Client: The target is DNA-directed RNA polymerase subunit beta from Nocardia: MCGLAAVVRPGTGRIVMPAGSVWALRMTAGLGQAVRHDLHSRRYAVGPIVSHPRSGTWTFLVRPDLPESDRLFAQLYGVGVAVHRYGGEIALPSPGDRPFTMRQWVEPLRDRFRPSAAMVVAAVSRCLPVGKIDLRLLDDEPTAR

My starting minibinder is: DSEDEDYIDNLKRYLKILERNNASQKAVDELKKIYERAKASMPKHDPDALEKLELEAMKVLASLQ

A model of the two together, with the target as the first chain:
Amino acid sequence: MCGLAAVVRPGTGRIVMPAGSVWALRMTAGLGQAVRHDLHSRRYAVGPIVSHPRSGTWTFLVRPDLPESDRLFAQLYGVGVAVHRYGGEIALPSPGDRPFTMRQWVEPLRDRFRPSAAMVVAAVSRCLPVGKIDLRLLDDEPTAR
Amino acid sequence: DSEDEDYIDNLKRYLKILERNNASQKAVDELKKIYERAKASMPKHDPDALEKLELEAMKVLASLQ
Repeated sequence: MCGLAAVVRPGTGRIVMPAGSVWALRMTAGLGQAVRHDLHSRRYAVGPIVSHPRSGTWTFLVRPDLPESDRLFAQLYGVGVAVHRYGGEIALPSPGDRPFTMRQWVEPLRDRFRPSAAMVVAAVSRCLPVGKIDLRLLDDEPTAR
Repeated sequence: DSEDEDYIDNLKRYLKILERNNASQKAVDELKKIYERAKASMPKHDPDALEKLELEAMKVLASLQ
């Protein structure tokens, strides 16, 4: 077991895990590729990444360490990054998935490691024009877990 | 809790942000339409549809830059 509370959803056969114990940062595939490259070039461990071909997005599984900031989340949404948290589920690649239309691992799930969400957001900011994300918003204390 | 609910909760949060920051009524109306389509999609349990609606919502927020 990889430290995830993953379950098979009845009726669909999809494998899901609760997002509340792990947050997800969903972003466009192009941005996700740039962020993965940026983290690798800085020798950070990237953690698990899922591709969602039908929506053209990648999902980074991360630790829930962002402050509850409406401004930060709106800035992220405005550059194509969604934060998923608080009791939701994240669909994982499943054995029954078909190629080309189903979720796939970009970075496999190997262990319990998850990078800091704040660190991934910093990488997002580095991959964008200056001033799109105010990184000082990351210095606020998280309001709740 | 389900993945579908997480998408709906995100849309609600962004709608509240737009309203509290006096965003244009055009942007508020567009996000409300996306939110209603997302709620209508929930009984189908189609997270791929919700993922696409989330991208539409992101474009609304991006247009406010």

Consultant: All structures and binding outcomes here are computed predictions, not measurements.

Client: Quick sanity check on the binder substitutions N10K+K52E: gain, loss, or wash?

Consultant: A large predicted loss. N10 originally hydrogen-bonds to the backbone of target V83, while K52 only grazes target R54. This candidate has no reliable placement, and neither substitution can be blamed alone.

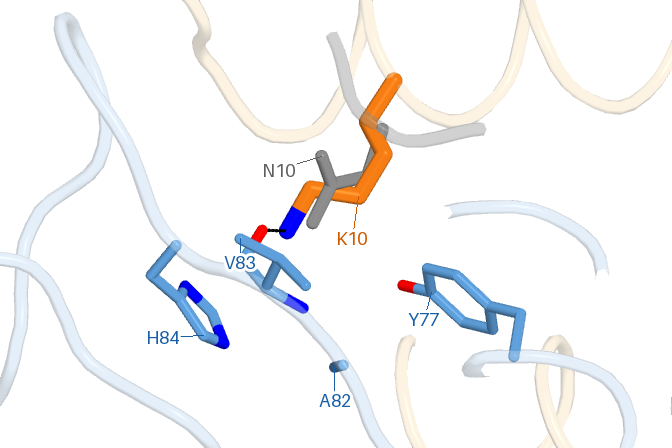
N10K near target V83 and H84, with the old side chain gray, the new one orange and target residues blue. These views use one predicted model apiece and draw its polar contacts as dashes; the discussion ignores those that don't recur across predictions.

Client: Does M58F push affinity up or down?

Consultant: Neither direction, the prediction suggests. Phenylalanine covers the same target patch as methionine, Y77, G80, V81 and A82, which seems to accept either hydrophobic side chain. The starting design stays.

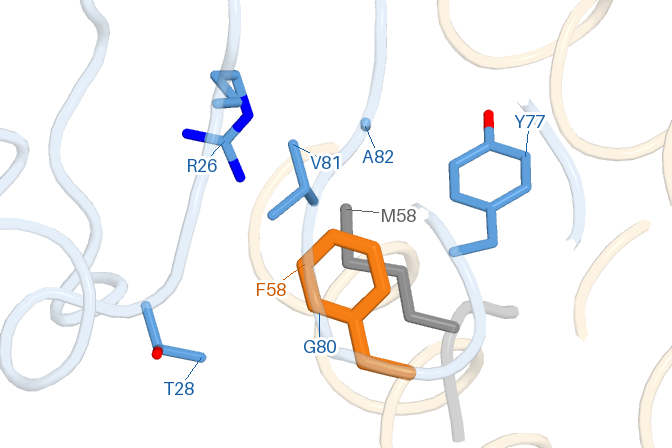
M58F beside target Y77, G80, V81 and A82.

Client: How would E54Q change the interaction?

Consultant: It is predicted to weaken it greatly. E54 forms a salt bridge with target R26 and a hydrogen bond with target H84. Glutamine is similar in size but yields no dependable pose, suggesting the charge matters.

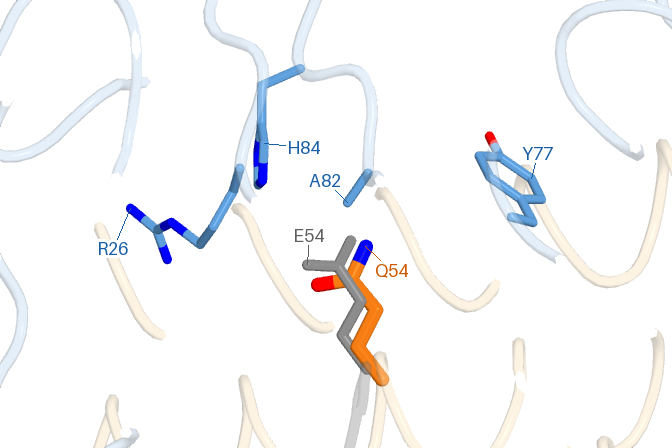
E54Q beside target R26 and H84.

Client: Does D1Q+D48Y+A57Y leave binding intact?

Consultant: No, it impairs predicted binding. D1 is peripheral, D48 pairs with target R54, and A57 rests against target Y77. Lost charge or added bulk could be responsible, but the new placement is uncertain.

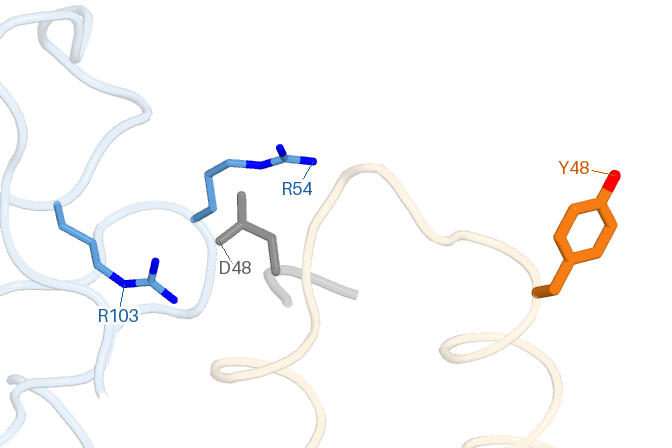
D48Y laid onto the earlier pose, near target R54 and R103.

Client: Is R13Q+P47I+E51D a gain, a loss, or a wash?

Consultant: A large computed loss. Beforehand, R13 touches target F73, P47 skims target R103, and E51 bridges target R26 and R103. The shorter aspartate may strain that network, though three substitutions and no trustworthy pose leave the cause open.

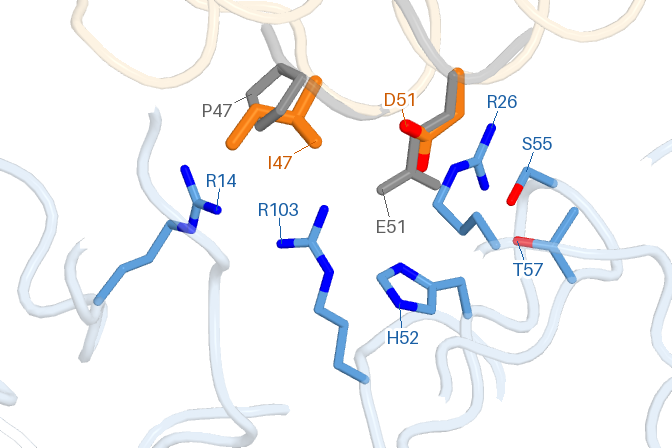
E51D+P47I laid onto the earlier pose, near target R26, H52, S55 and R103.

Client: I'd welcome your opinion on whether P47L moves affinity up or down.

Consultant: Up sharply, by prediction. Where proline hardly reaches the target, leucine in the binder's third helix packs against target E89 and A91, plausibly burying more nonpolar surface. Binder D6 also gains hydrogen bonds to the target backbone. This becomes the best design so far.

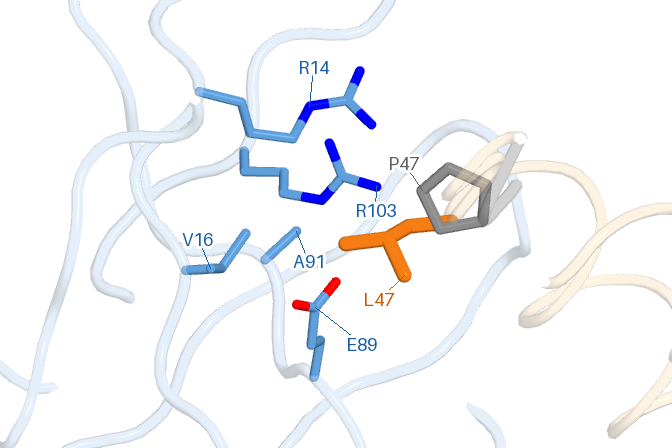
P47L near target E89, A91 and R103.

Client: Building on that, how would D6L change the interaction?

Consultant: It should weaken it greatly, according to the model. D6, in the first helix, hydrogen-bonds to the target backbone from R85 through G88. Leucine's side chain cannot, and apparently nothing compensates, as no clear pose emerges.

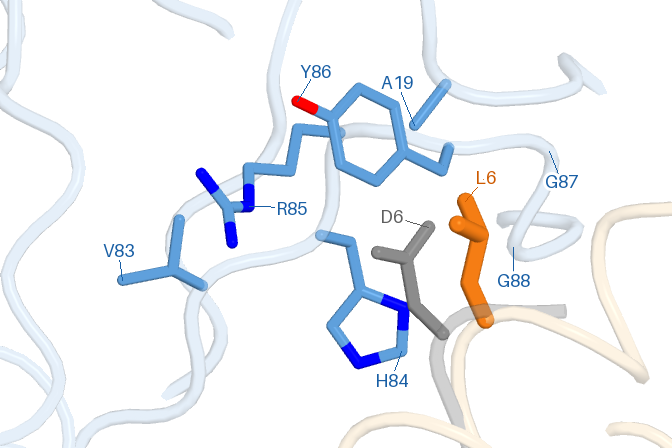
D6L laid onto the earlier pose, beside target H84 through G88.

Client: Does binding survive E51W+E54I+L61G?

Consultant: It is predicted to suffer badly, with no settled placement. The acids pairing with target R103 and R26 disappear, as does the leucine against target Y77. Any of these could contribute.

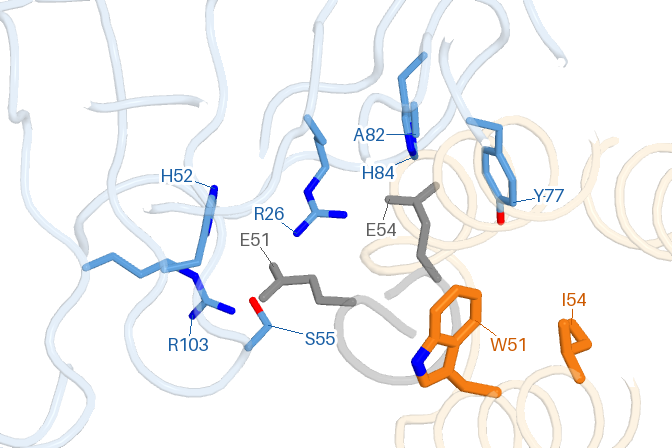
E51W+E54I laid onto the earlier pose, near target R26, H84 and R103.

Client: Quick check on A62K: gain, loss, or wash?

Consultant: A large predicted loss. Both side chains merely brush target G78, so the local contacts don't explain it. Elsewhere, binder D6 loses its hydrogen bond to target G88.

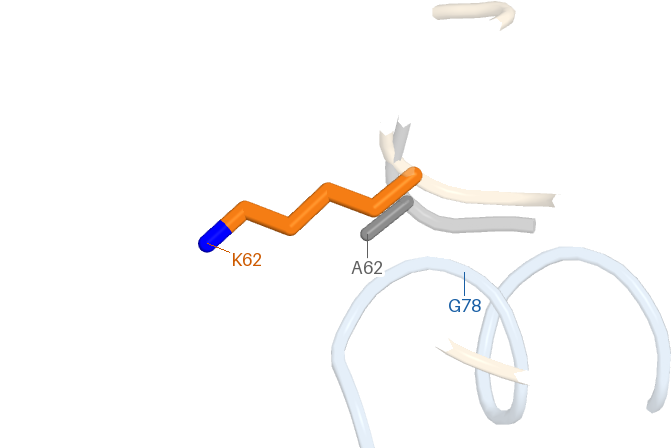
A62K near target G78.

Client: Would E54N send affinity up or down?

Consultant: Far down in the prediction, with no reliable pose. Like glutamine, asparagine cannot form the salt bridge to target R26, which again points to a need for negative charge.

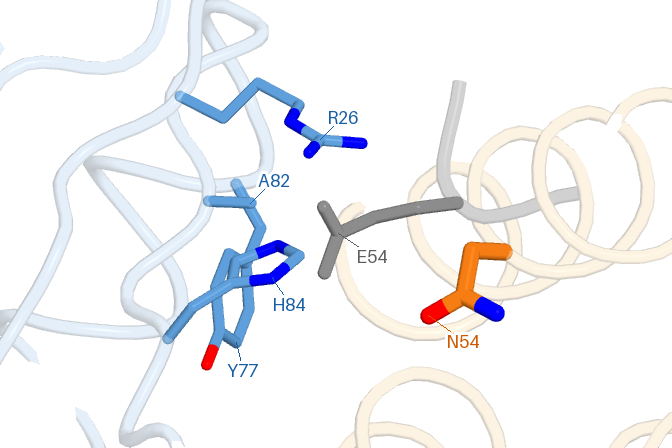
E54N beside target R26 and H84.

Client: What would E51D+L55Q+Q65L do to the interaction?

Consultant: It is expected to weaken it considerably. D51 keeps the hydrogen bond to target S55 but pairs with target R26 instead of R103. Binder position 55 stays marginal, and position 65 shifts from target G78 to A74. Aspartate's shorter reach may matter, but it isn't isolated.

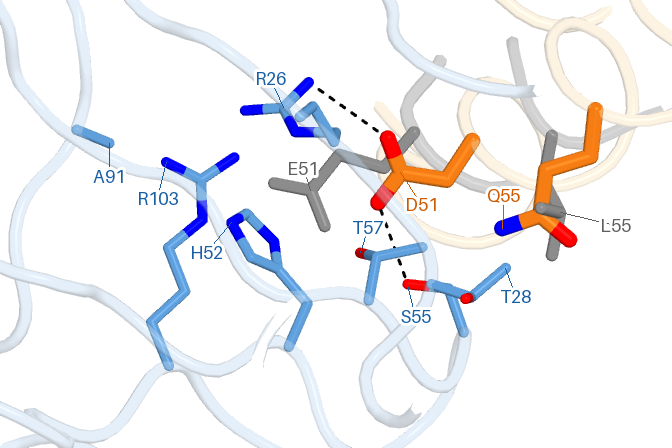
E51D+L55Q near target R26, S55, T57 and R103.

Client: Does N10L+L47R leave binding intact?

Consultant: No, modelled binding falls steeply, and the placement is unresolved. L10 cannot supply asparagine's hydrogen bond to target V83. R47 replaces the leucine against target E89 and A91, possibly bringing positive charge too near target R103.

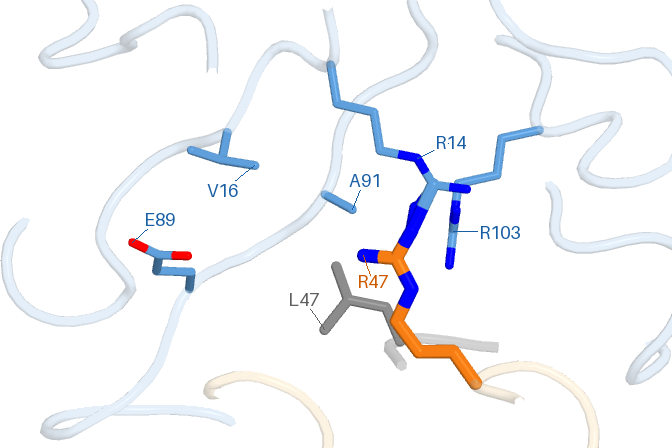
L47R near target E89, A91 and R103.

Client: And E5Q+L47F: gain, loss, or wash?

Consultant: A predicted loss. Q5 removes a like-charge encounter with target E89 but also loses contact with target G87. F47 gives up leucine's packing and only grazes target R103, so the ring may fit poorly.

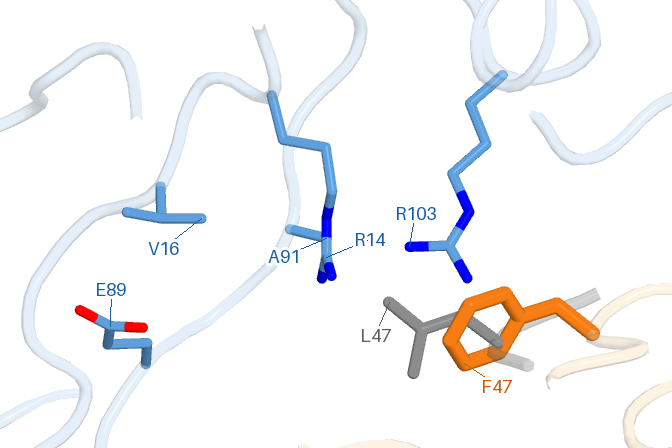
L47F near target E89, A91 and R103.

Client: In your opinion, does D6I+L47Q raise or lower affinity?

Consultant: It lowers predicted affinity greatly. I6 still touches target H84 and Y86 but lacks aspartate's hydrogen bonds. Q47 trades leucine's packing for a hydrogen bond to target R103, apparently too little compensation.

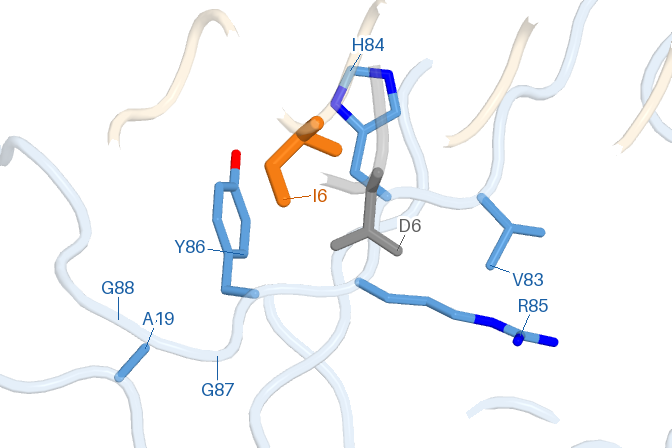
D6I beside target H84 and Y86.

Client: How would N10V change the interaction?

Consultant: It would weaken it markedly, the model suggests. Valine loses the hydrogen bond to the backbone of target V83 and scarcely reaches V83 or H84. This single substitution suggests that asparagine's polar tip helps position the first helix.

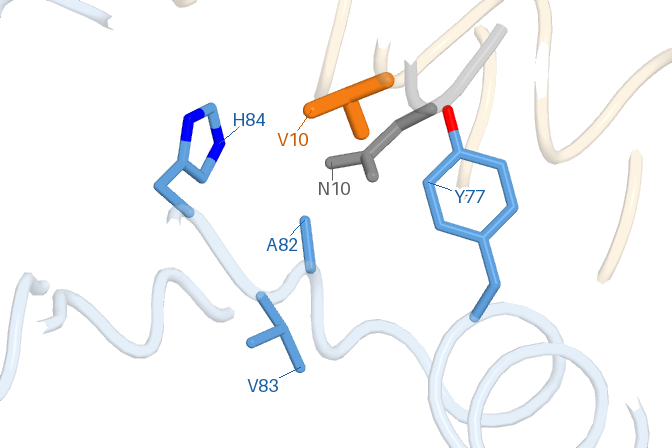
N10V near target V83 and H84.

Client: Does Y14L+M58F preserve binding?

Consultant: Yes, and it improves predicted binding. L14 keeps tyrosine's packing against target F73 and Y77, though not its hydrogen bond. F58 adds contact with target T28, and binder N10 gains a hydrogen bond to target Y77. M58F was neutral in the starting design, so Y14L or the combination may be responsible. Both carry forward.

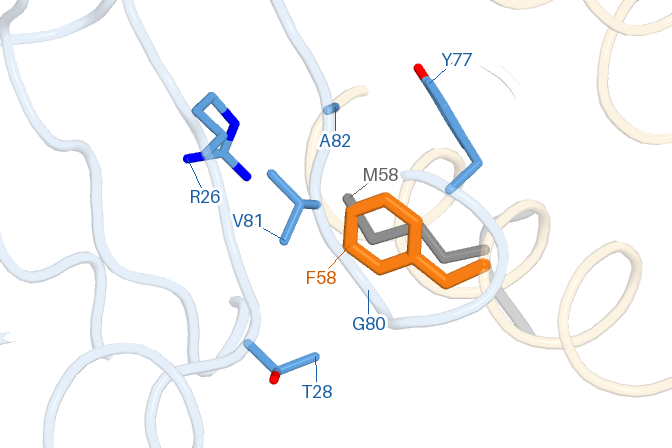
M58F beside target T28, Y77, V81 and A82.

Client: Quick sanity check on D1M+S2N+D6V: gain, loss, or wash?

Consultant: A computed gain. V6 retains packing against target H84 and Y86 without aspartate's hydrogen bonds. The previously unengaged terminus now meets the target: M1 forms backbone hydrogen bonds with target G87 and G88, and N2 brushes target G88 and E89. Binder E3 also gains bonds to target A91 and R103. These additions may offset the lost aspartate, and all three substitutions join the best design so far.

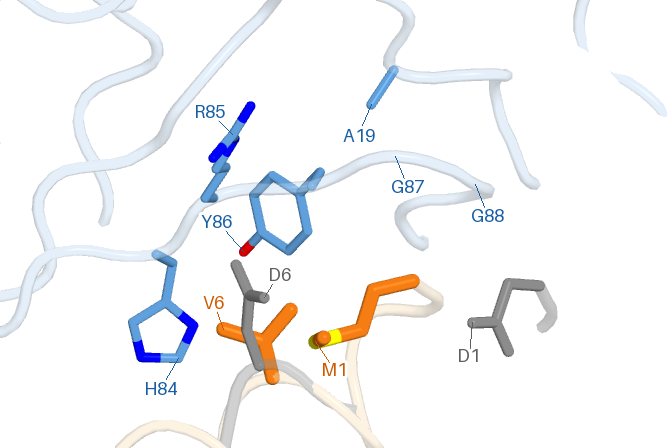
D6V+D1M beside target H84, Y86, G87 and G88.

Client: Does E3R+I17V push affinity up or down?

Consultant: Down, as modelled. R3 gives up the salt bridge to target R103 and hydrogen bonds to target E89 and A91, landing near the positive target R9. V17 keeps contact with target D70 but loses A74, and binder M1 loses its backbone bonds. Charge reversal is a plausible cause, though not isolated.

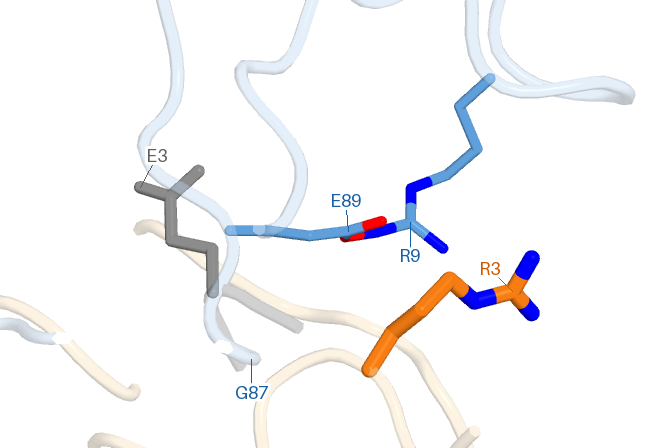
E3R near target R9, G87 and E89, with the old binder laid onto the new pose.

Client: Which design is best overall?

Consultant: The one carrying D1M+S2N+D6V+Y14L+P47L+M58F. It is predicted to bind far better than the start, with a confidently modelled interface. Its sequence is: MNEDEVYIDNLKRLLKILERNNASQKAVDELKKIYERAKASMPKHDLDALEKLELEAFKVLASLQ

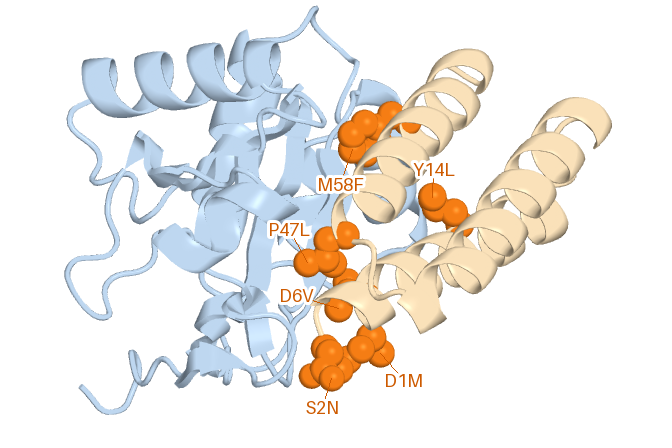
The final complex, with the target pale blue, the binder pale orange and side chains that differ from the start as orange spheres.

Client: What does this target want from a binder?

Consultant: The predictions favor acids facing its arginines: binder E54 at target R26 most clearly, and, on evidence from combined substitutions, E3 and E51 at R103 and D48 at R54. They also favor hydrogen bonds to the target backbone, from binder N10 to V83, and from either D6 or the remodelled terminus to the loop around G87.

For packing, they favor leucine at binder position 47, against target E89 and A91, and hydrophobic side chains at binder positions 14, 58 and 61, around target Y77.

They argue against neutralizing E54, replacing N10, putting lysine at position 62, or removing D6 without compensating contacts. Candidates that replace E51 or L47, or reverse the charge of E3, also fare worse, though always alongside other substitutions.